# Mutations at the interface of a nanobody and a transposase

The target was a bacterial IS200/IS605 family transposase.

Target sequence: MSLKISSDYPAYNEFYHFIAATKYRKNMFLAEERRTELKKIISDICKRTDNLELYAITIAYNHVHILVQTSQDVSKVGKALFGASSRNMRQAYSELITEANKGLWGGTSVKAIKDENHLQNCLSYIQRHRPDNTKID

Starting nanobody (VHH), numbered sequentially along the chain: QLQLVESGGGLVQAGGSLRLSCTASGSYYSVGWFRQGPGKEREFVASITRSKGNIYYVDSVKGRFTISRDNAKNTLYLQMNSLKSEDTAVYYCAALAYVGGLLKRHWGKGTRVTVSS

This is the structural model for those sequences.
């Protein structure tokens, strides 16, 4: 699974915005219980991963936004977040085995937070994001 | 209700030391120090997270400043050593905390630090 790094500047206060889209942008999280379970899975991954703090998360029908603070290498963090969440979700919901046979995620990306305004905008965006907003931005 | 009260600022000669304190009453995700020098934008200095205690510094203060927290007293400290004239600023205690369901940065009133040559 390849993480796209879409920033060329150092992270402000080591904050990063991760985005992952489902394979083929399928609406795999229409059901609220799936969004709740994914949120719990990602929160648990952050809790047990050294030097990784979760600040905000939202689950849309076909993608996730995650704001974290970390001193670790972002490729390593991406593997921890998206490798384990794919496996755990497919174990929790057997119908996903068929649609996500080799993994849940079709694309993953990360952008460093540039400054305080960017951080506050990202926090506001994630906290106000509606699940049915399936545009990734 | 989150309340942030700074103290410990003052005048110090270059090469000297100063310790800032911030009493942070209330709930927060992270708390830290920012500073604003004359004619400059406010900049991040150091922070510590509530849950894991992870510590972050801006590069220009690494090795010279130490952030610490006394959880029993809800007090955050910034030990500033080897002070330079460019460290002259108003230092703000700031915390990320929920207000009205939104996680936002809250600011103290600031404490002035002047480093003379």
């Amino acid at each position: 699974m390849s993480l796209k790094i879409s920033s060329d500047y150092p992270a402000y206060n080591e904050f990063y915005h991760f985005i992952a889209a489902t394979k083929y942008r399928k609406n795999m999280f229409l059901a609220e219980e799936r969004r709740t379970e994914l949120k719990k899975i990602i929160s648990d991954i952050c809790k047990r991963t050294d030097n990784l703090e979760l600040y905000a998360i939202t689950i849309a029908y076909n993608h996730v936004h995650i704001l974290v603070q970390t001193s670790q290498d972002v490729s390593k963090v991406g593997k921890a977040l998206f490798g384990a969440s794919s496996r755990n979700m497919r174990q929790a919901y057997s119908e996903l085995i068929t649609e996500a046979n080799k993994g849940l995620w079709g694309g993953t990306s990360v952008k460093a937070i540039k400054d305080e305004n960017h951080l506050q905008n990202c926090l506001s965006y994630i906290q106000r994001h509606r699940p049915d907003n399936t545009k990734i931005d | 209700q989150l309340q942030l009260v700074e103290s410990g600022g003052g005048l110090v000669q270059a090469g000297g030391s100063l310790r800032l304190s911030c009493t942070a009453s209330g709930s927060y995700y992270s708390v830290g120090w920012f500073r604003q020098g004359p004619g400059k934008e406010r900049e991040f200095v150091a922070s510590i997270t509530r849950s894991k205690g992870n510590i972050y510094y801006v590069d220009s203060v690494k090795g010279r400043f130490t952030i610490s927290r006394d959880n029993a007293k809800n007090t955050l400290y910034l030990q500033m050593n080897s002070l330079k004239s460019e460290d002259t600023a108003v230092y703000y205690c700031a915390a990320l905390a929920y207000v009205g369901g939104l996680l936002k940065r809250h600011w103290g009133k600031g404490t002035r630090v002047t480093v003379s040559s």

All structures and effects described here were predicted by computation, and none was measured.

## The nanobody's loops and neighbouring framework

The first design changed nanobody lysine 104 to glutamine and arginine 105 to tyrosine, and scored far below the starting sequence. Lys104 had only grazed target Gln120, whereas Arg105 had formed a salt bridge with Glu116 on a target helix. The variant could not be placed reliably on the target. Loss of the charge pair was a plausible cause, although the two mutations were not separated here.

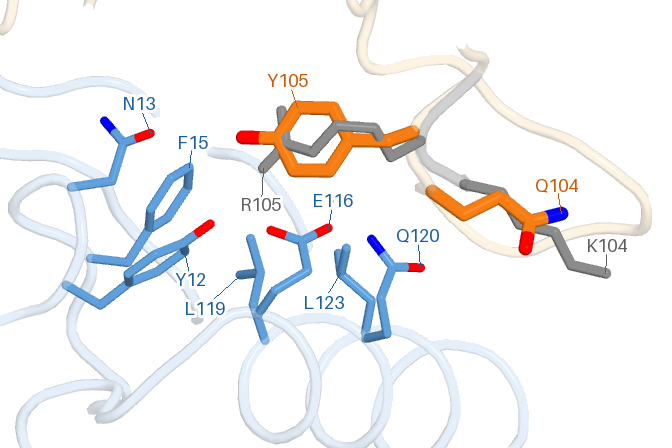
Lysine 104 to glutamine and arginine 105 to tyrosine are overlaid on the earlier pose, with old side chains in gray, new ones in orange and target residues, including Glu116 and Gln120, in blue. Dashes in these pictures mark polar contacts in a single prediction; some don't hold up in repeat predictions, and the text doesn't count them.

Mutation of tyrosine 56 to glutamine left predicted binding essentially unchanged. The tyrosine had rested against target Glu14 and Gln69, while the glutamine lay against target Asn13 and Glu14 and hydrogen-bonded to the latter. A polar contact with this loop may have compensated for the missing ring. The mutation was not retained.

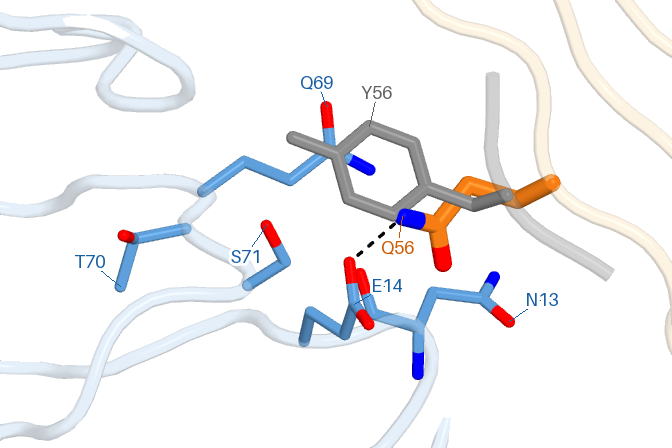
Tyrosine 56 to glutamine is shown beside target Asn13, Glu14 and Gln69.

When serine 30 to alanine was combined with alanine 97 to glycine, computed binding went down sharply. Ser30 had leaned on target Tyr55, Ala97 had made no persistent target contact, and no dependable complex emerged for the variant. Removing a hydroxyl beside Tyr55 could have mattered, as could the flexibility that glycine adds to a binding loop, but the contacts did not settle the question.

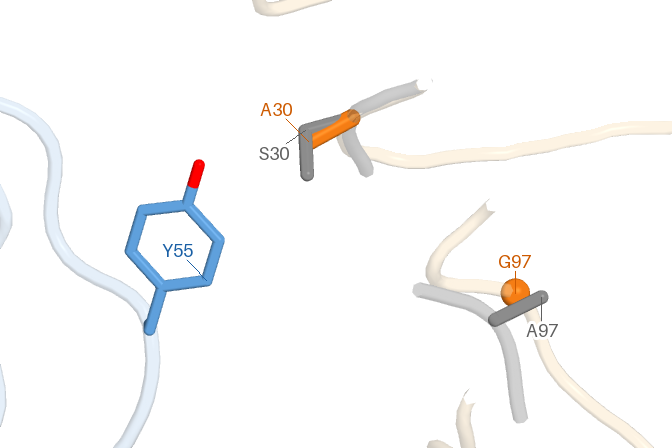
Serine 30 to alanine and alanine 97 to glycine are superimposed on the earlier pose with target Tyr55.

The single mutation of arginine 105 to asparagine was predicted to be severely damaging. The salt bridge to target Glu116 was no longer possible, and the binding orientation became uncertain. Asparagine is polar but short and neutral, which suggested that this position needed the reach or positive charge of arginine.

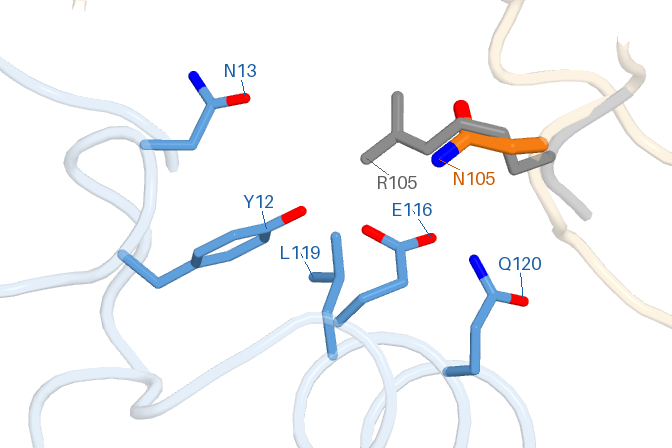
Arginine 105 to asparagine is laid onto the earlier pose near target Glu116, Leu119 and Gln120.

A design carrying lysine 52 to asparagine and arginine 105 to glutamate scored far below the parent sequence, which was still the starting nanobody. Lys52 had hydrogen-bonded to the backbone of target Cys46, Thr49 and Leu52. The variant had no well-defined pose, but a glutamate in place of Arg105 would be expected to repel target Glu116. Any additional cost of shortening residue 52 could not be distinguished.

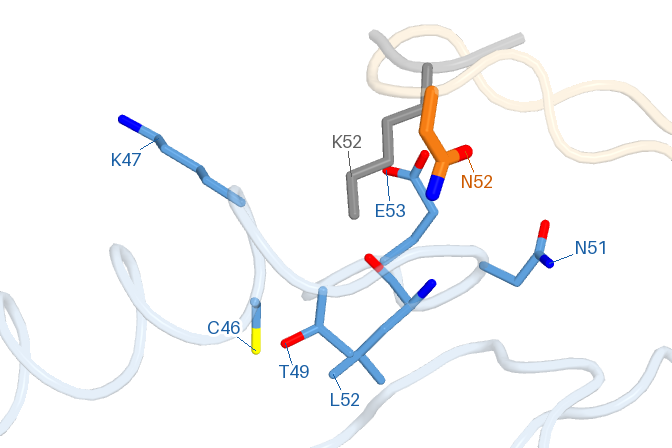
Lysine 52 to asparagine is overlaid on the earlier pose near target Cys46, Thr49 and Leu52.

## Around target Glu53 and Tyr55

Serine 30 to asparagine, together with serine 51 to arginine, improved predicted binding. Where Ser30 had packed against target Tyr55, Asn30 only brushed target Phe15, Tyr55 and Gln69. Ser51 had marginally contacted target Glu53, and the longer Arg51 added equally faint contacts with target Cys46, Lys47 and Leu52.

Elsewhere, nanobody Phe34 met target Glu116, nanobody Tyr56 met target Asn13, and nanobody Arg105 gained a backbone hydrogen bond with target Gln120, while some packing on target Lys47 and Leu123 was lost. The benefit may have come from a small resettling of the interface or from positive charge near Glu53, and could not be assigned to either mutation. Both were carried forward in the new parent sequence.

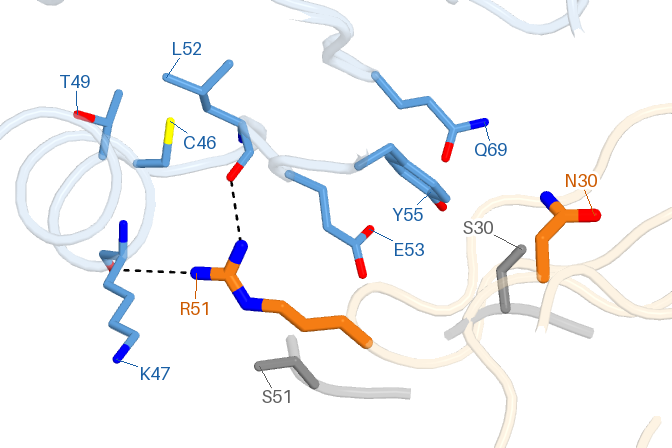
Serine 30 to asparagine and serine 51 to arginine are shown with target Cys46, Lys47, Glu53, Tyr55 and Gln69.

Changing asparagine 30 to alanine and arginine 51 to asparagine greatly reduced predicted binding. Both parent residues had touched the target only lightly, yet the variant lacked a reliable binding mode. Those contacts did not explain so large an effect. Alanine at position 30 had now appeared in two poorly scoring designs, though each time with a second mutation.

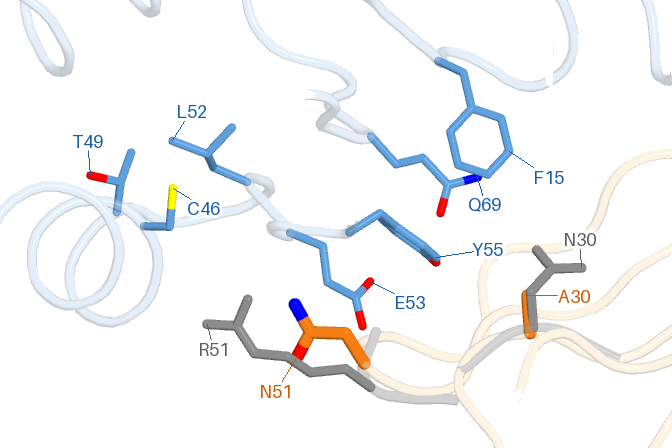
Asparagine 30 to alanine and arginine 51 to asparagine are placed on the earlier pose near target Phe15, Glu53, Tyr55 and Gln69.

## The target's Glu14 loop and helical face

With tyrosine 56 mutated to histidine, computed binding went down steeply. In this parent sequence, Tyr56 had lain against target Asn13 and Glu14 and hydrogen-bonded to Glu14. The histidine variant could not be positioned with confidence. Since glutamine had been tolerated in the starting background, aromatic character alone seemed not to be the requirement. Histidine may have lacked both the reach of tyrosine and the flexibility of glutamine.

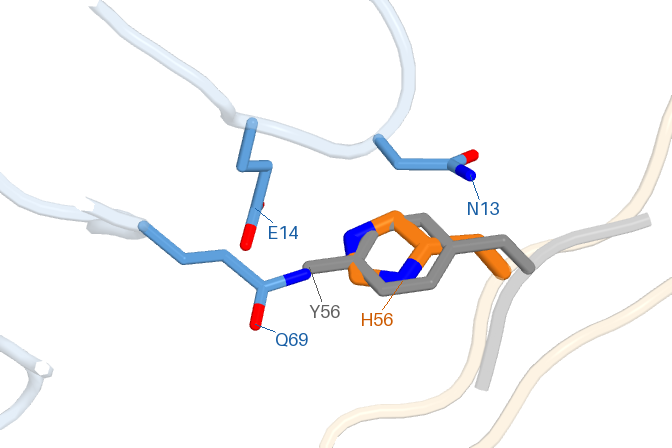
Tyrosine 56 to histidine is drawn with target Asn13, Glu14 and Gln69.

Mutation of leucine 103 to glutamate was predicted to be highly damaging. Leu103 had rested on target Tyr55 and formed a backbone hydrogen bond with target Gln127, and its replacement left no trustworthy pose. A carboxylate was probably ill suited to this site, because shielding a charge from water is costly without an opposite charge nearby.

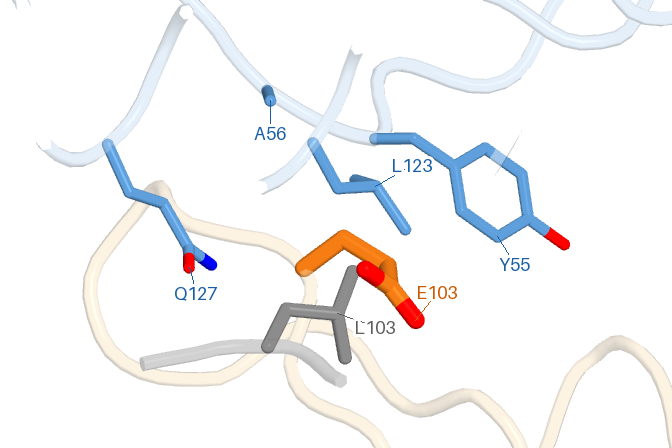
Leucine 103 to glutamate is shown among target Tyr55, Ala56, Leu123 and Gln127.

The design with leucine 103 changed to alanine also scored far below the parent sequence. Again, the new contacts could not be assigned reliably. Alanine adds no charge and can still make backbone hydrogen bonds, so the result pointed to a need for the nonpolar bulk of leucine beside target Tyr55.

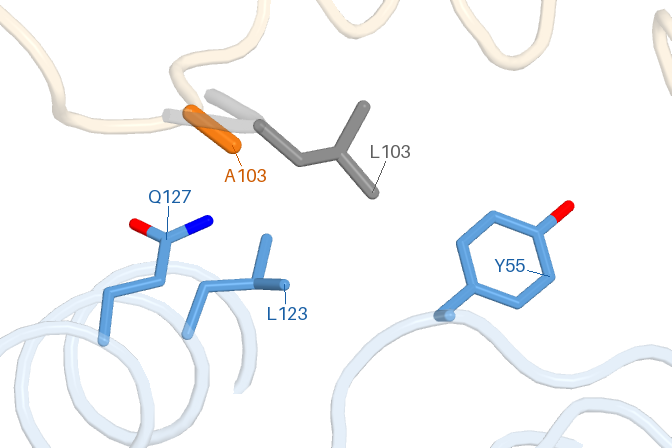
Leucine 103 to alanine is shown with target Tyr55, Leu123 and Gln127.

Arginine 105 to asparagine, now in the background containing Asn30 and Arg51, strongly reduced predicted binding. Arg105 had made both the salt bridge to target Glu116 and a backbone hydrogen bond with target Gln120, whereas the variant had no settled orientation. The mutations at positions 30 and 51 had apparently not relieved the dependence on this arginine.

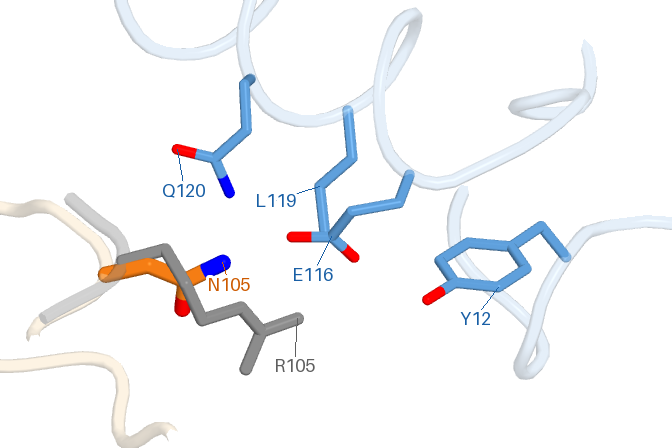
Arginine 105 to asparagine is superimposed on the parent pose beside target Tyr12, Glu116 and Gln120.

## The target strand from Leu52 to Tyr55

Mutation of tyrosine 29 to lysine was predicted to be advantageous. Tyr29 had made a backbone hydrogen bond with target Tyr55. Lys29 instead hydrogen-bonded to the backbone of target Leu54 and lay along Tyr55. Lysine plausibly suited this strand because its aliphatic stem could cover the ring while its positive charge sat near target Glu53. Nanobody Trp107 also replaced Phe34 against target Glu116, and nanobody Tyr56 lost its packing on target Asn13. This design became the parent sequence.

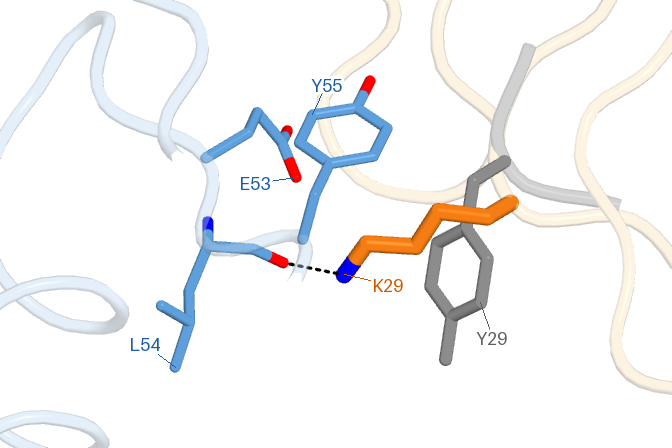
Tyrosine 29 to lysine is drawn alongside target Glu53, Leu54 and Tyr55.

The pairing of lysine 52 to leucine with leucine 96 to phenylalanine was predicted to be tolerated, with no clear change in binding. Nanobody Leu52 gave up the lysine's hydrogen bonds to the target backbone and rested on target Asn51. Phe96 kept the contact that Leu96 had made with target Tyr55 and also reached target Leu119 and Leu123. Among other shifts, nanobody Arg51 gained a hydrogen bond to the backbone of target Leu52, and nanobody Thr49 disengaged from target Glu53. Added hydrophobic packing may have offset lost polar contacts, or both mutations may have mattered little. Neither was kept.

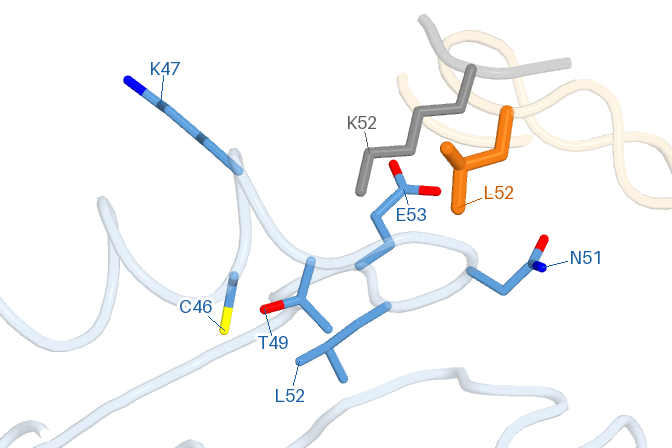
Lysine 52 to leucine is shown near target Cys46, Thr49, Asn51 and Leu52.

Changing asparagine 30 to valine sent computed binding far down. In the parent sequence containing Lys29, Asn30 had both packed against target Tyr55 and hydrogen-bonded to it. Valine preserved only the packing, and the hydrogen bond between nanobody Thr49 and target Glu53 also disappeared. This single mutation suggested a preference for a small polar side chain at position 30, consistent with the original serine and with both designs that had placed alanine there.

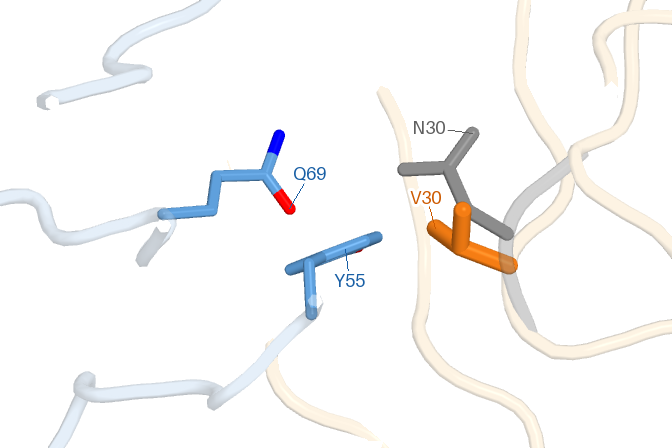
Asparagine 30 to valine is drawn with target Tyr55 and Gln69.

## Around target Glu14 and Glu116

When asparagine 54 was mutated to arginine, computed binding went up. Asn54 had made only glancing contact with target Asn51 and Glu53, whereas Arg54 reached target Glu14 and formed a salt bridge, the likely source of the gain. Nanobody Lys29, Phe34 and Tyr56 gained packing on target Glu53, Glu116 and Asn13, respectively. Meanwhile, nanobody Thr49 lost its contacts with target Glu53, and Asn30 no longer packed against target Tyr55. Arg54 was carried into the parent sequence.

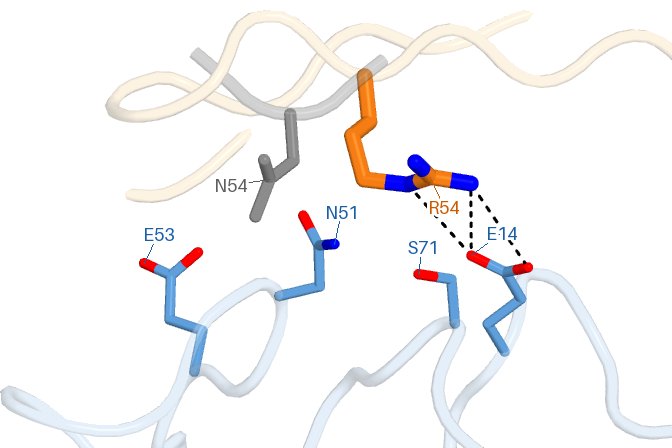
Asparagine 54 to arginine is shown with target Glu14, Asn51, Glu53 and Ser71.

A design with arginine 105 changed to leucine scored far below this parent sequence. Leucine could not reproduce the salt bridge with target Glu116, and no convincing complex was obtained. A hydrophobic side chain thus appeared no more able to stand in for arginine than the polar asparagine had been.

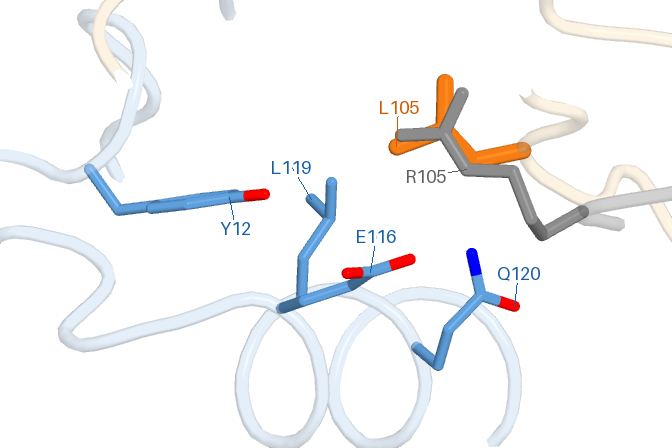
Arginine 105 to leucine is drawn near target Tyr12, Glu116, Leu119 and Gln120.

Arginine 54 to glycine, combined with tyrosine 56 to tryptophan, reduced predicted binding. Gly54 made no lasting target contact, so the salt bridge to target Glu14 was lost. Tyr56 had packed against target Asn13, Glu14 and Gln69 and hydrogen-bonded to Glu14 and Gln69, while Trp56 kept only the bond to Glu14 and the packing on Gln69. A new salt bridge between nanobody Arg51 and target Glu53 apparently did not compensate. Either mutation could have contributed, and neither was retained.

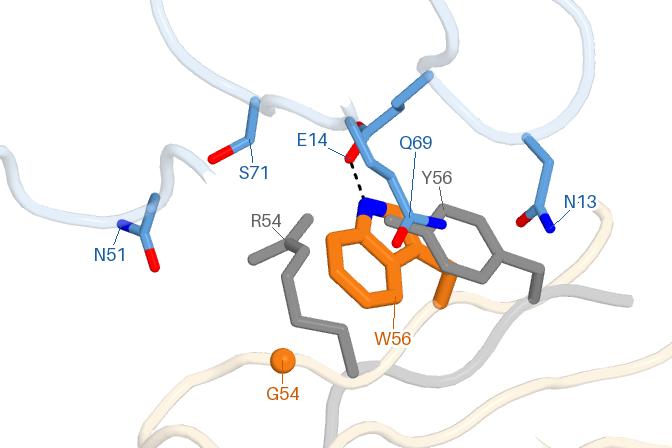
Arginine 54 to glycine and tyrosine 56 to tryptophan are shown with target Asn13, Glu14, Asn51 and Gln69.

## The interface as a whole

The best design carried tyrosine 29 to lysine, serine 30 to asparagine, serine 51 to arginine and asparagine 54 to arginine. It scored far above the starting nanobody, and its interface was predicted with confidence.

Final sequence: QLQLVESGGGLVQAGGSLRLSCTASGSYKNVGWFRQGPGKEREFVASITRRKGRIYYVDSVKGRFTISRDNAKNTLYLQMNSLKSEDTAVYYCAALAYVGGLLKRHWGKGTRVTVSS

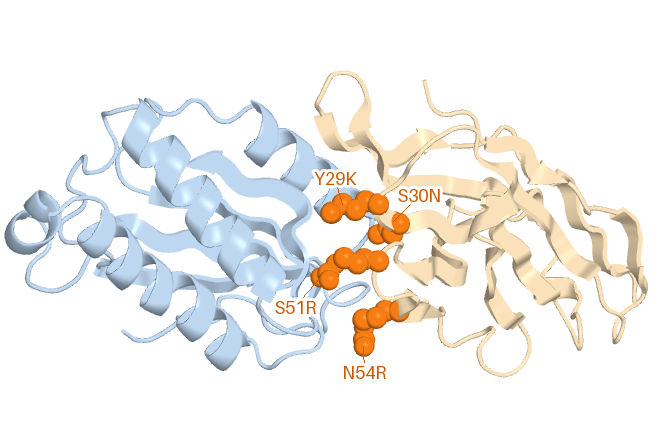
The final complex is shown with the target in pale blue, the nanobody in pale orange and the side chains that differ from the start as orange spheres.

The predictions favored long, positively charged nanobody side chains opposite the target's glutamates: Arg105 at Glu116, Arg54 at Glu14 and Lys29 at Glu53, each forming a salt bridge in the final model. The role of nanobody Arg51 was less certain, since it was never changed alone and was not among the final contacts.

Around target Tyr55 and the adjoining helix, the models favored hydrophobic bulk at nanobody position 103 and a small hydrogen-bonding residue at position 30. Nanobody Leu96 added packing there, and phenylalanine was tolerated in its place in a paired mutation. Position 56 appeared to need a polar group able to reach target Glu14, supplied by tyrosine or, in the starting background, glutamine. Nanobody Phe34, Phe44 and Leu102 completed the interface against target Glu116, the Tyr12–Asn13 loop and Gln127, respectively, but were never varied.

The predictions argued most consistently against replacing nanobody Arg105, since every design lacking it scored far below its parent sequence. They also disfavored a small or acidic residue at position 103, a nonpolar residue at position 30 and histidine at position 56.